The target is a START-like domain-containing protein from Flavobacteriales: MAEKQKFHIEYLLKASPEMLYQYVSTPSGLAEWFADSVQSKGNLFTFTWAGSEEKATLIARRRDSLVRFRWEADENDKYFFEIKVEQDELTGDVSLVVTDFAYPEETSDARQLWDNSVTNLRKVIGA

The starting binder is a nanobody of 120 residues: EVQLVESGGGLVQAGGSLRLSCAASGFTFSNAITYWYRQAPGKEREWVAAITSSGETFYADSVKGRFTISRDNSKNTVYLQMNSLKPEDTAVYYCNVRIMRNPSTYDEYWGQGTQVTVSS

Structure prediction before any mutation:
């Protein structure tokens, strides 16, 4: 396997863009749905799943719109994950657009994990 | 503790068949992506096949149509059925597992390997 491939997933959510941005951009928000616990120091975020820590750097943000992270293991590569909050100007529909990278053999599993995490988010925001 | 144990290697004539097994403890294969790799003497390790947590399968071009990866969840074991073996299939075969923790990261584990030798 030579390279990870970029992929996107869109999730329609019944929430305001401002509310969703808080859930994707803050340690306390991310800890509600994405990881078991989240700590940050500056732009360095530490995510914990089942006692195992994973560090990522917040490499881009736009208020009420997006956050982009790079895992420590990917520090010297072009890979990242990004969570973008979008609102359709015509319908008012609000969505999360996830961008991530995975090897082709792993994309199905990666999509399932994102689906599981967003299911948790839906529960938290008042499904 | 995660452990992977390969078995089923040996000496076989060209055109013959072997079935490799990778038995796991400390996790279940249905939660993991399992790979077979091989390494011939003096060569770099190369990917051979993969089976996803949902059971999708992928193969390197060099083995497609001859090798079949499969999983038996009741025995927590992944298999590599190798048919129509050729001398160039001679290598140490390794079981490799990736257990996804979140959409972007995984734990990785390797077995010790099992030797396959294909004679002409």
């Amino acid at each position: 396997m030579a390279e990870k491939q970029k992929f996107h997933i869109e999730y329609l959510l019944k929430a305001s863009p401002e509310m969703l941005y808080q859930y994707v951009s803050t340690p306390s928000g991310l800890a509600e749905w994405f990881a078991d616990s989240v700590q940050s120091k500056g732009n360095l975020f530490t995510f914990t799943w089942a006692g195992s820590e994973e560090k990522a750097t917040l490499i881009a943000r736009r208020r009420d719109s997006l956050v982009r992270f790079r895992w420590e293991a990917d520090e010297n590569d072009k890979y990242f994950f990004e969570i973008k909050v979008e609102q359709d100007e015509l319908t008012g529909d609000v969505s999360l657009v996830v961008t991530d990278f995975a090897y082709p053999e792993e994309t199905s599993d990666a999509r399932q994990l994102w689906d599981n995490s967003v299911t948790n988010l839906r529960k938290v925001i008042g499904a | 503790e995660v452990q992977l144990v390969e078995s089923g290697g040996g000496l076989v004539q060209a055109g013959g068949s072997l079935r490799l097994s990778c038995a796991a403890s400390g996790f279940t294969f249905s939660n993991a992506i399992t790979y077979w790799y091989r390494q011939a003497p003096g060569k770099e390790r190369e990917w051979v096949a993969a089976i996803t947590s949902s059971g999708e399968t992928f193969y390197a071009d060099s083995v497609k149509g001859r090798f079949t990866i499969s999983r038996d969840n009741s025995k927590n074991t992944v298999y590599l059925q190798m048919n129509s073996l050729k001398p160039e299939d001679t290598a140490v075969y390794y079981c490799n597992v990736r257990i996804m923790r979140n959409p972007s990261t995984y734990d990785e584990y390797w077995g010790q390997g099992t030797q396959v030798t294909v004679s002409s």

The site has an acidic side, formed by the target's Glu105 and Glu106 in a loop and Asp109 in a helix, and a largely hydrophobic side, where Phe34, Trp49, Trp71 and Leu113 are joined by Glu54. All three binding loops of the nanobody, CDR1, CDR2 and CDR3, meet the acidic side, and CDR3 also covers the hydrophobic one. Residues are numbered sequentially along each chain, not by an antibody scheme. All structures and binding outcomes here are computed predictions, not measurements. Each variant is compared with the baseline, the best design so far.

The first variant swaps isoleucine 33 to phenylalanine in CDR1, along with threonine 52 to aspartate and serine 54 to arginine in CDR2. It ranks lower than the starting design. In the baseline, Ile33 rests against the target's Glu106 and Asp109, Thr52 grazes its Glu105 and Asp109, and Ser54 just reaches its Ser108. The variant cannot be placed reliably, so its contacts are unknown. A bulky ring may crowd the interface, or the aspartate may repel the nearby acids, but neither effect is isolated.

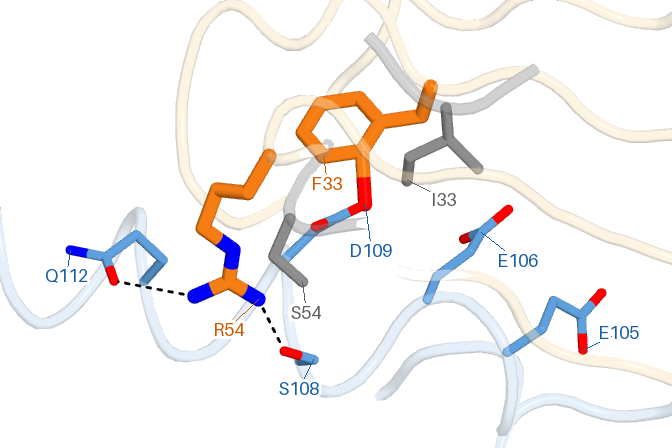
Isoleucine 33 to phenylalanine and serine 54 to arginine, with old side chains in gray, new ones in orange, and target residues including Glu106, Ser108 and Asp109 in blue. Each close-up shows one of several predicted models, with close polar atoms joined by dashes; a bond that most other predictions lack is treated as absent in the text.

Swapping threonine 105 to arginine in CDR3 leaves the ranking about level. Both side chains lie against the target's Glu54 and Trp71. The arginine adds a salt bridge to Glu54, and the binder's Arg101 gains a hydrogen bond to the backbone of target Trp49. The cost of ordering and desolvating a long, charged side chain may cancel these gains. Thr105 stays.

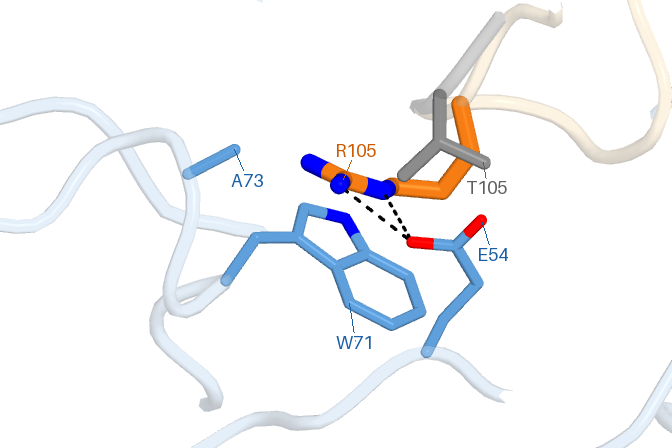
Threonine 105 to arginine, beside the target's Glu54 and Trp71.

Also in CDR3, arginine 101 to proline is predicted to destabilize the complex. Arg101 forms a salt bridge with the target's Glu54, whereas the variant yields no dependable model of the interface. Proline removes the charge and restricts the backbone, and either could explain the loss. The baseline keeps its arginine.

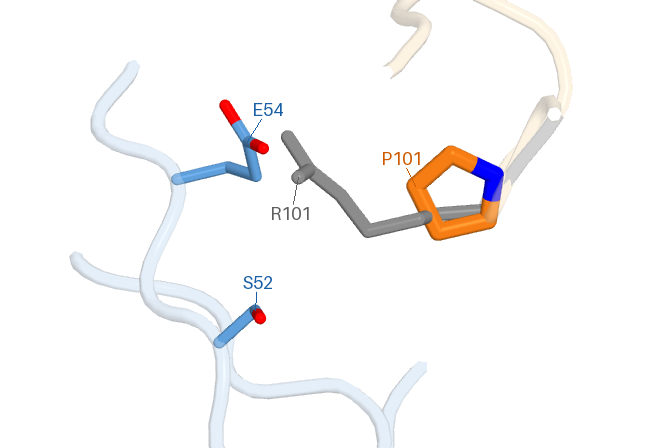
Arginine 101 to proline, near the target's Ser52 and Glu54.

With serine 53 to asparagine in CDR2, the nanobody is predicted to bind more weakly. Ser53 makes a hydrogen bond to the target's Asp109. Asparagine can donate such bonds too, but its longer side chain may not fit the same spacing. The variant's placement is too uncertain to confirm this, and the swap is dropped.

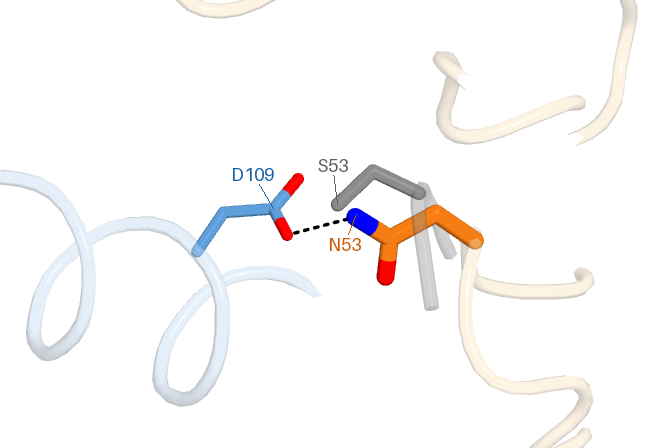
Serine 53 to asparagine, with the target's Asp109.

Serine 104 to glycine, in CDR3, is predicted to stabilize the complex. Ser104 sits against the target's Trp71 and hydrogen-bonds to both Trp71 and Asp100, while glycine has only a backbone hydrogen bond to Trp71. Elsewhere, however, the binder's Asn102 gains a hydrogen bond to target Trp49, and its Tyr37 meets target Met1. Glycine permits backbone angles that other residues resist, so it may let the loop settle more comfortably. This variant becomes the baseline.

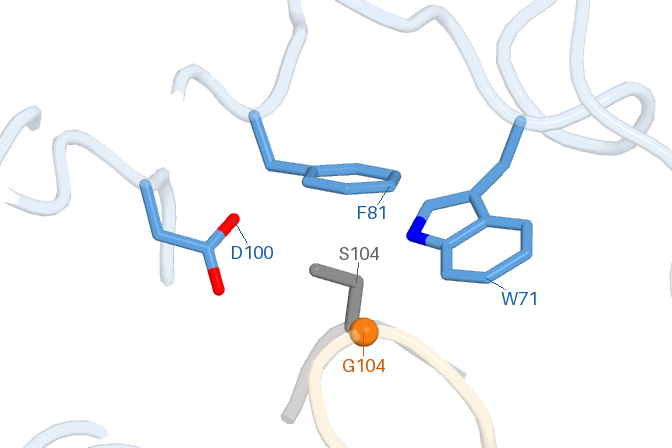
Serine 104 to glycine, among the target's Trp71, Phe81 and Asp100.

The next variant combines phenylalanine 58 to histidine in CDR2 with asparagine 102 to serine and proline 103 to leucine in CDR3. It ranks far lower. In the baseline, Phe58 leans on the target's Glu105, Asn102 bonds to its Trp49, and Pro103 nestles among its Phe34, Leu113 and Trp114. No trustworthy arrangement replaces these contacts. Losing the proline ring may loosen the loop, but any of the swaps could be responsible, and none is kept.

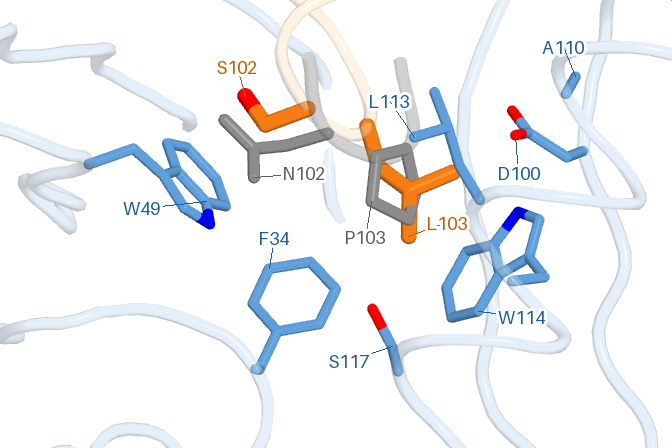
Proline 103 to leucine and asparagine 102 to serine, with target residues including Phe34, Trp49, Leu113 and Trp114.

On its own, phenylalanine 58 to leucine is predicted to destabilize the complex greatly. The CDR2 ring lies against the target's Glu105, and with leucine the nanobody has no well-defined position. Since both side chains are hydrophobic, the likely difference is the broad, flat face that phenylalanine offers. Phe58 remains.

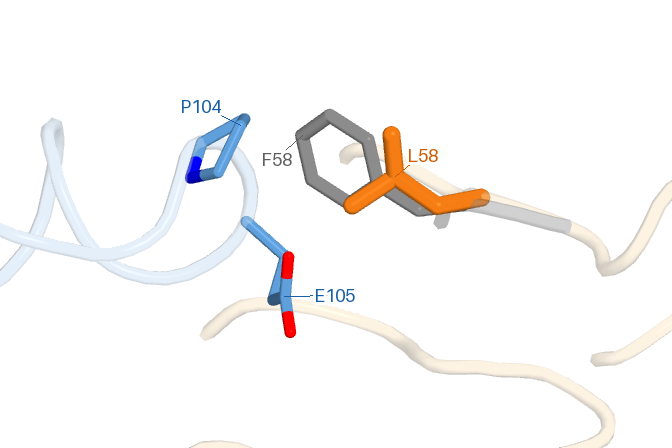
Phenylalanine 58 to leucine, next to the target's Pro104 and Glu105.

Another variant alters every loop: tyrosine 35 to isoleucine in CDR1, alanine 50 to serine in CDR2 and arginine 98 to lysine in CDR3. Predicted binding is much weaker. The binder's Tyr35 and Ala50 both contact target Glu105, while target Glu106 takes a hydrogen bond from Tyr35 and a salt bridge from Arg98. Isoleucine has no hydroxyl, and lysine keeps the charge but not the forked shape of arginine, so the hold on Glu106 plausibly suffers. The new contacts cannot be read reliably, nor the swaps separated, and the baseline stands.

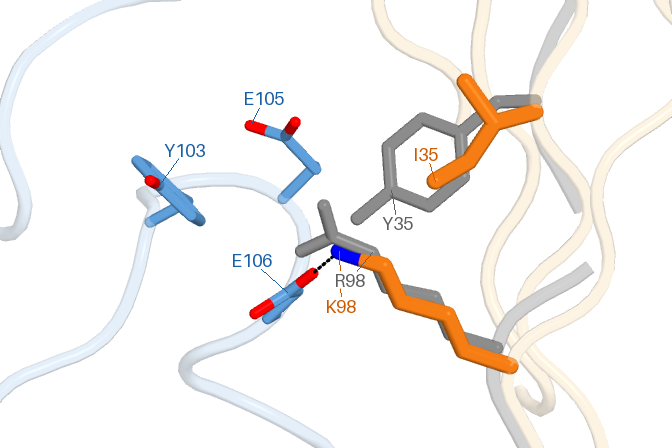
Arginine 98 to lysine and tyrosine 35 to isoleucine, with the target's Tyr103, Glu105 and Glu106.

Glutamate 56 to lysine in CDR2 comes together with glycine 104 to serine and threonine 105 to isoleucine in CDR3. This variant ranks far below the baseline and is set aside. The binder's Glu56 has no consistent partner, but Gly104 bonds to target Trp71 and Thr105 lies against target Glu54 and Trp71. The variant's own interface is uncertain. Restoring serine undoes an earlier gain and probably contributes, though it need not explain the whole drop.

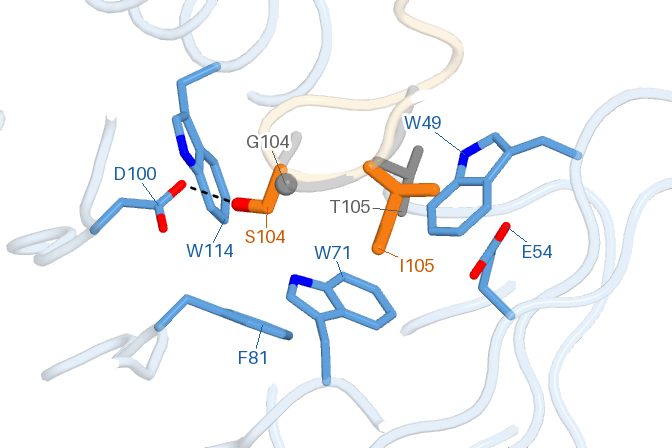
Threonine 105 to isoleucine and glycine 104 to serine, with target residues including Glu54, Trp71 and Asp100.

Asparagine 102 to tyrosine in CDR3 makes little difference to the ranking. The ring stays against the target's Trp49 but gives up the hydrogen bond that asparagine makes there. The binder's Thr105 shifts from target Trp71 to Trp49, and its Tyr37 leaves target Met1. Gains and losses appear to balance, and the baseline is unchanged.

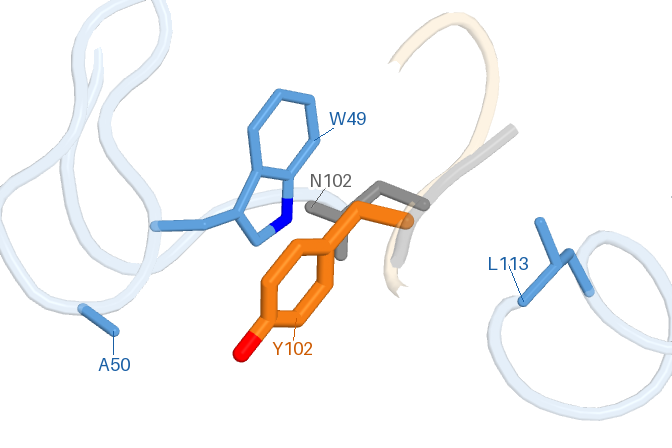
Asparagine 102 to tyrosine, near the target's Trp49, Ala50 and Leu113.

A variant with serine 54 to leucine in CDR2 ranks about even with the baseline. Serine has no lasting contact here, and leucine only brushes the target's Ser108. Meanwhile, packing is lost between binder Tyr35 and target Glu106, and between binder Tyr37 and target Met1. Position 54 seems to lie at the rim of the interface, and the swap is not adopted.

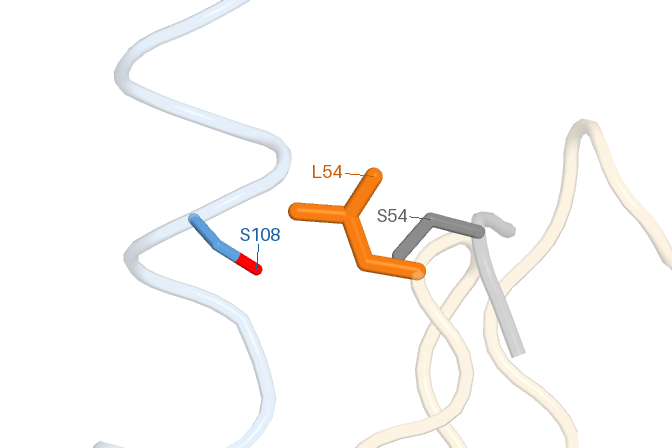
Serine 54 to leucine, beside the target's Ser108.

Next come isoleucine 33 to valine in CDR1, threonine 52 to glycine in CDR2 and methionine 100 to phenylalanine in CDR3. The variant is predicted to bind more tightly. Where Ile33 contacts the target's Glu106 and Asp109, Val33 contacts Glu105 and Glu106. Gly52 keeps threonine's faint touch on target Glu105 but not on Asp109. Met100 lies on the target's Ala110 and Leu113, whereas Phe100 covers its Glu106 and Asp109. Further along CDR3, Pro103 trades target Leu113 for Trp49 and Asn102 loses its hydrogen bond to Trp49, while the binder's Tyr37 parts from target Met1. The smaller side chains may make room for the ring, but the gain can be credited only to the set. All three swaps enter the baseline.

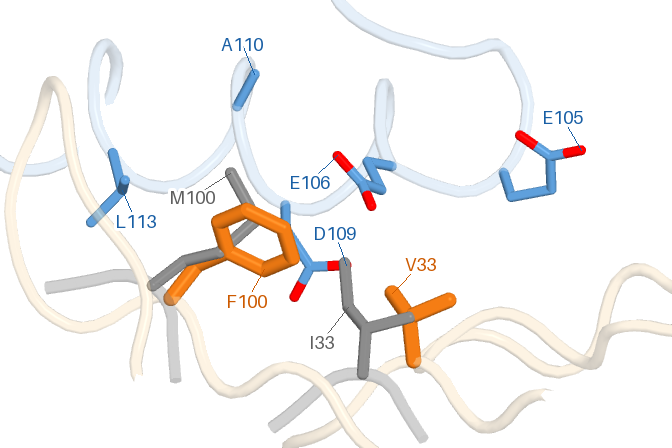
Methionine 100 to phenylalanine and isoleucine 33 to valine, with the target's Glu105, Glu106, Asp109, Ala110 and Leu113.

Valine 33 to tyrosine is predicted to destabilize the complex severely. Valine fits against the target's Glu105 and Glu106, while tyrosine leaves no credible binding arrangement. This suggests that the CDR1 position has little room for a ring, in keeping with the earlier variant that carries phenylalanine there. Val33 is retained.

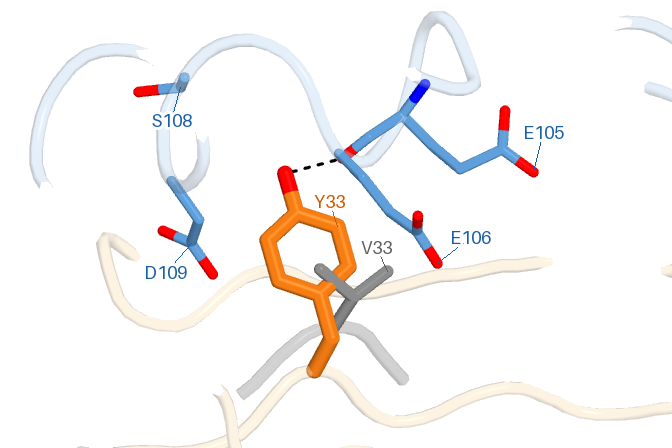
Valine 33 to tyrosine, facing the target's Glu105, Glu106, Ser108 and Asp109.

Asparagine 102 to tyrosine is tried on the current baseline, and it ranks higher. Asn102 now merely rests on the target's Trp49, whereas tyrosine spans the target's Trp49 and Ala50. Earlier, this swap sacrificed a hydrogen bond. With that bond already gone, the larger surface may be a net gain, which illustrates how a swap's value depends on the surrounding sequence. Tyr102 joins the baseline.

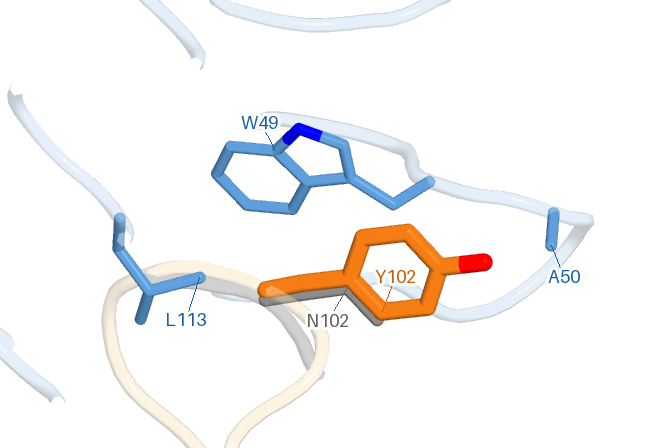
Asparagine 102 to tyrosine, with the target's Trp49, Ala50 and Leu113.

Serine 54 to leucine is also tried again, and the ranking is essentially unchanged. Serine skims the target's Ser108 and leucine makes fuller contact, but covering a small polar residue at the rim probably offers little. Ser54 stays.

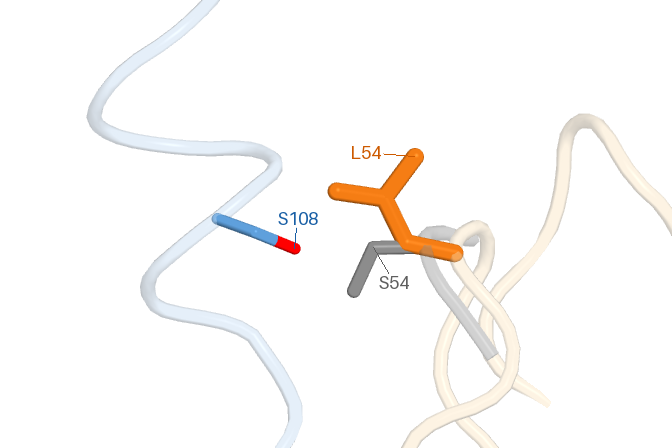
Serine 54 to leucine, with the target's Ser108.

The best design carries Val33, Gly52, Phe100, Tyr102 and Gly104, ranks far higher than the start, and has a confidently predicted interface: EVQLVESGGGLVQAGGSLRLSCAASGFTFSNAVTYWYRQAPGKEREWVAAIGSSGETFYADSVKGRFTISRDNSKNTVYLQMNSLKPEDTAVYYCNVRIFRYPGTYDEYWGQGTQVTVSS

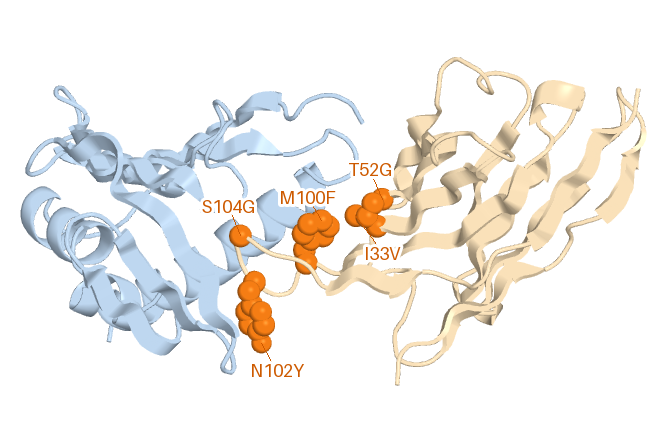
The whole final complex, with the target in pale blue, the binder in pale orange, and side chains that differ from the start as orange spheres.

On the target's acidic side, the predictions favor close packing around well-placed polar groups. The binder's Tyr35 and Arg98 supply a hydroxyl and a positive charge to target Glu106, and the short Ser53 bonds to target Asp109. An aromatic ring at binder position 58 covers the target's Pro104 and Glu105, and the compact Val33 and Gly52 are favored as a set with Phe100.

On the hydrophobic side, they favor a CDR3 with arginine at 101, tyrosine at 102 against target Trp49 and Ala50, proline at 103 among target Phe34, Trp49 and Trp71, and glycine at 104. Threonine at 105 suffices for target Glu54, and neither arginine there nor leucine at binder position 54 brings a predicted gain. The single swaps to avoid are tyrosine at 33, asparagine at 53, leucine at 58 and proline at 101. Replacing Tyr35, Arg98 or Pro103 also looks risky, although that evidence comes only from combined swaps.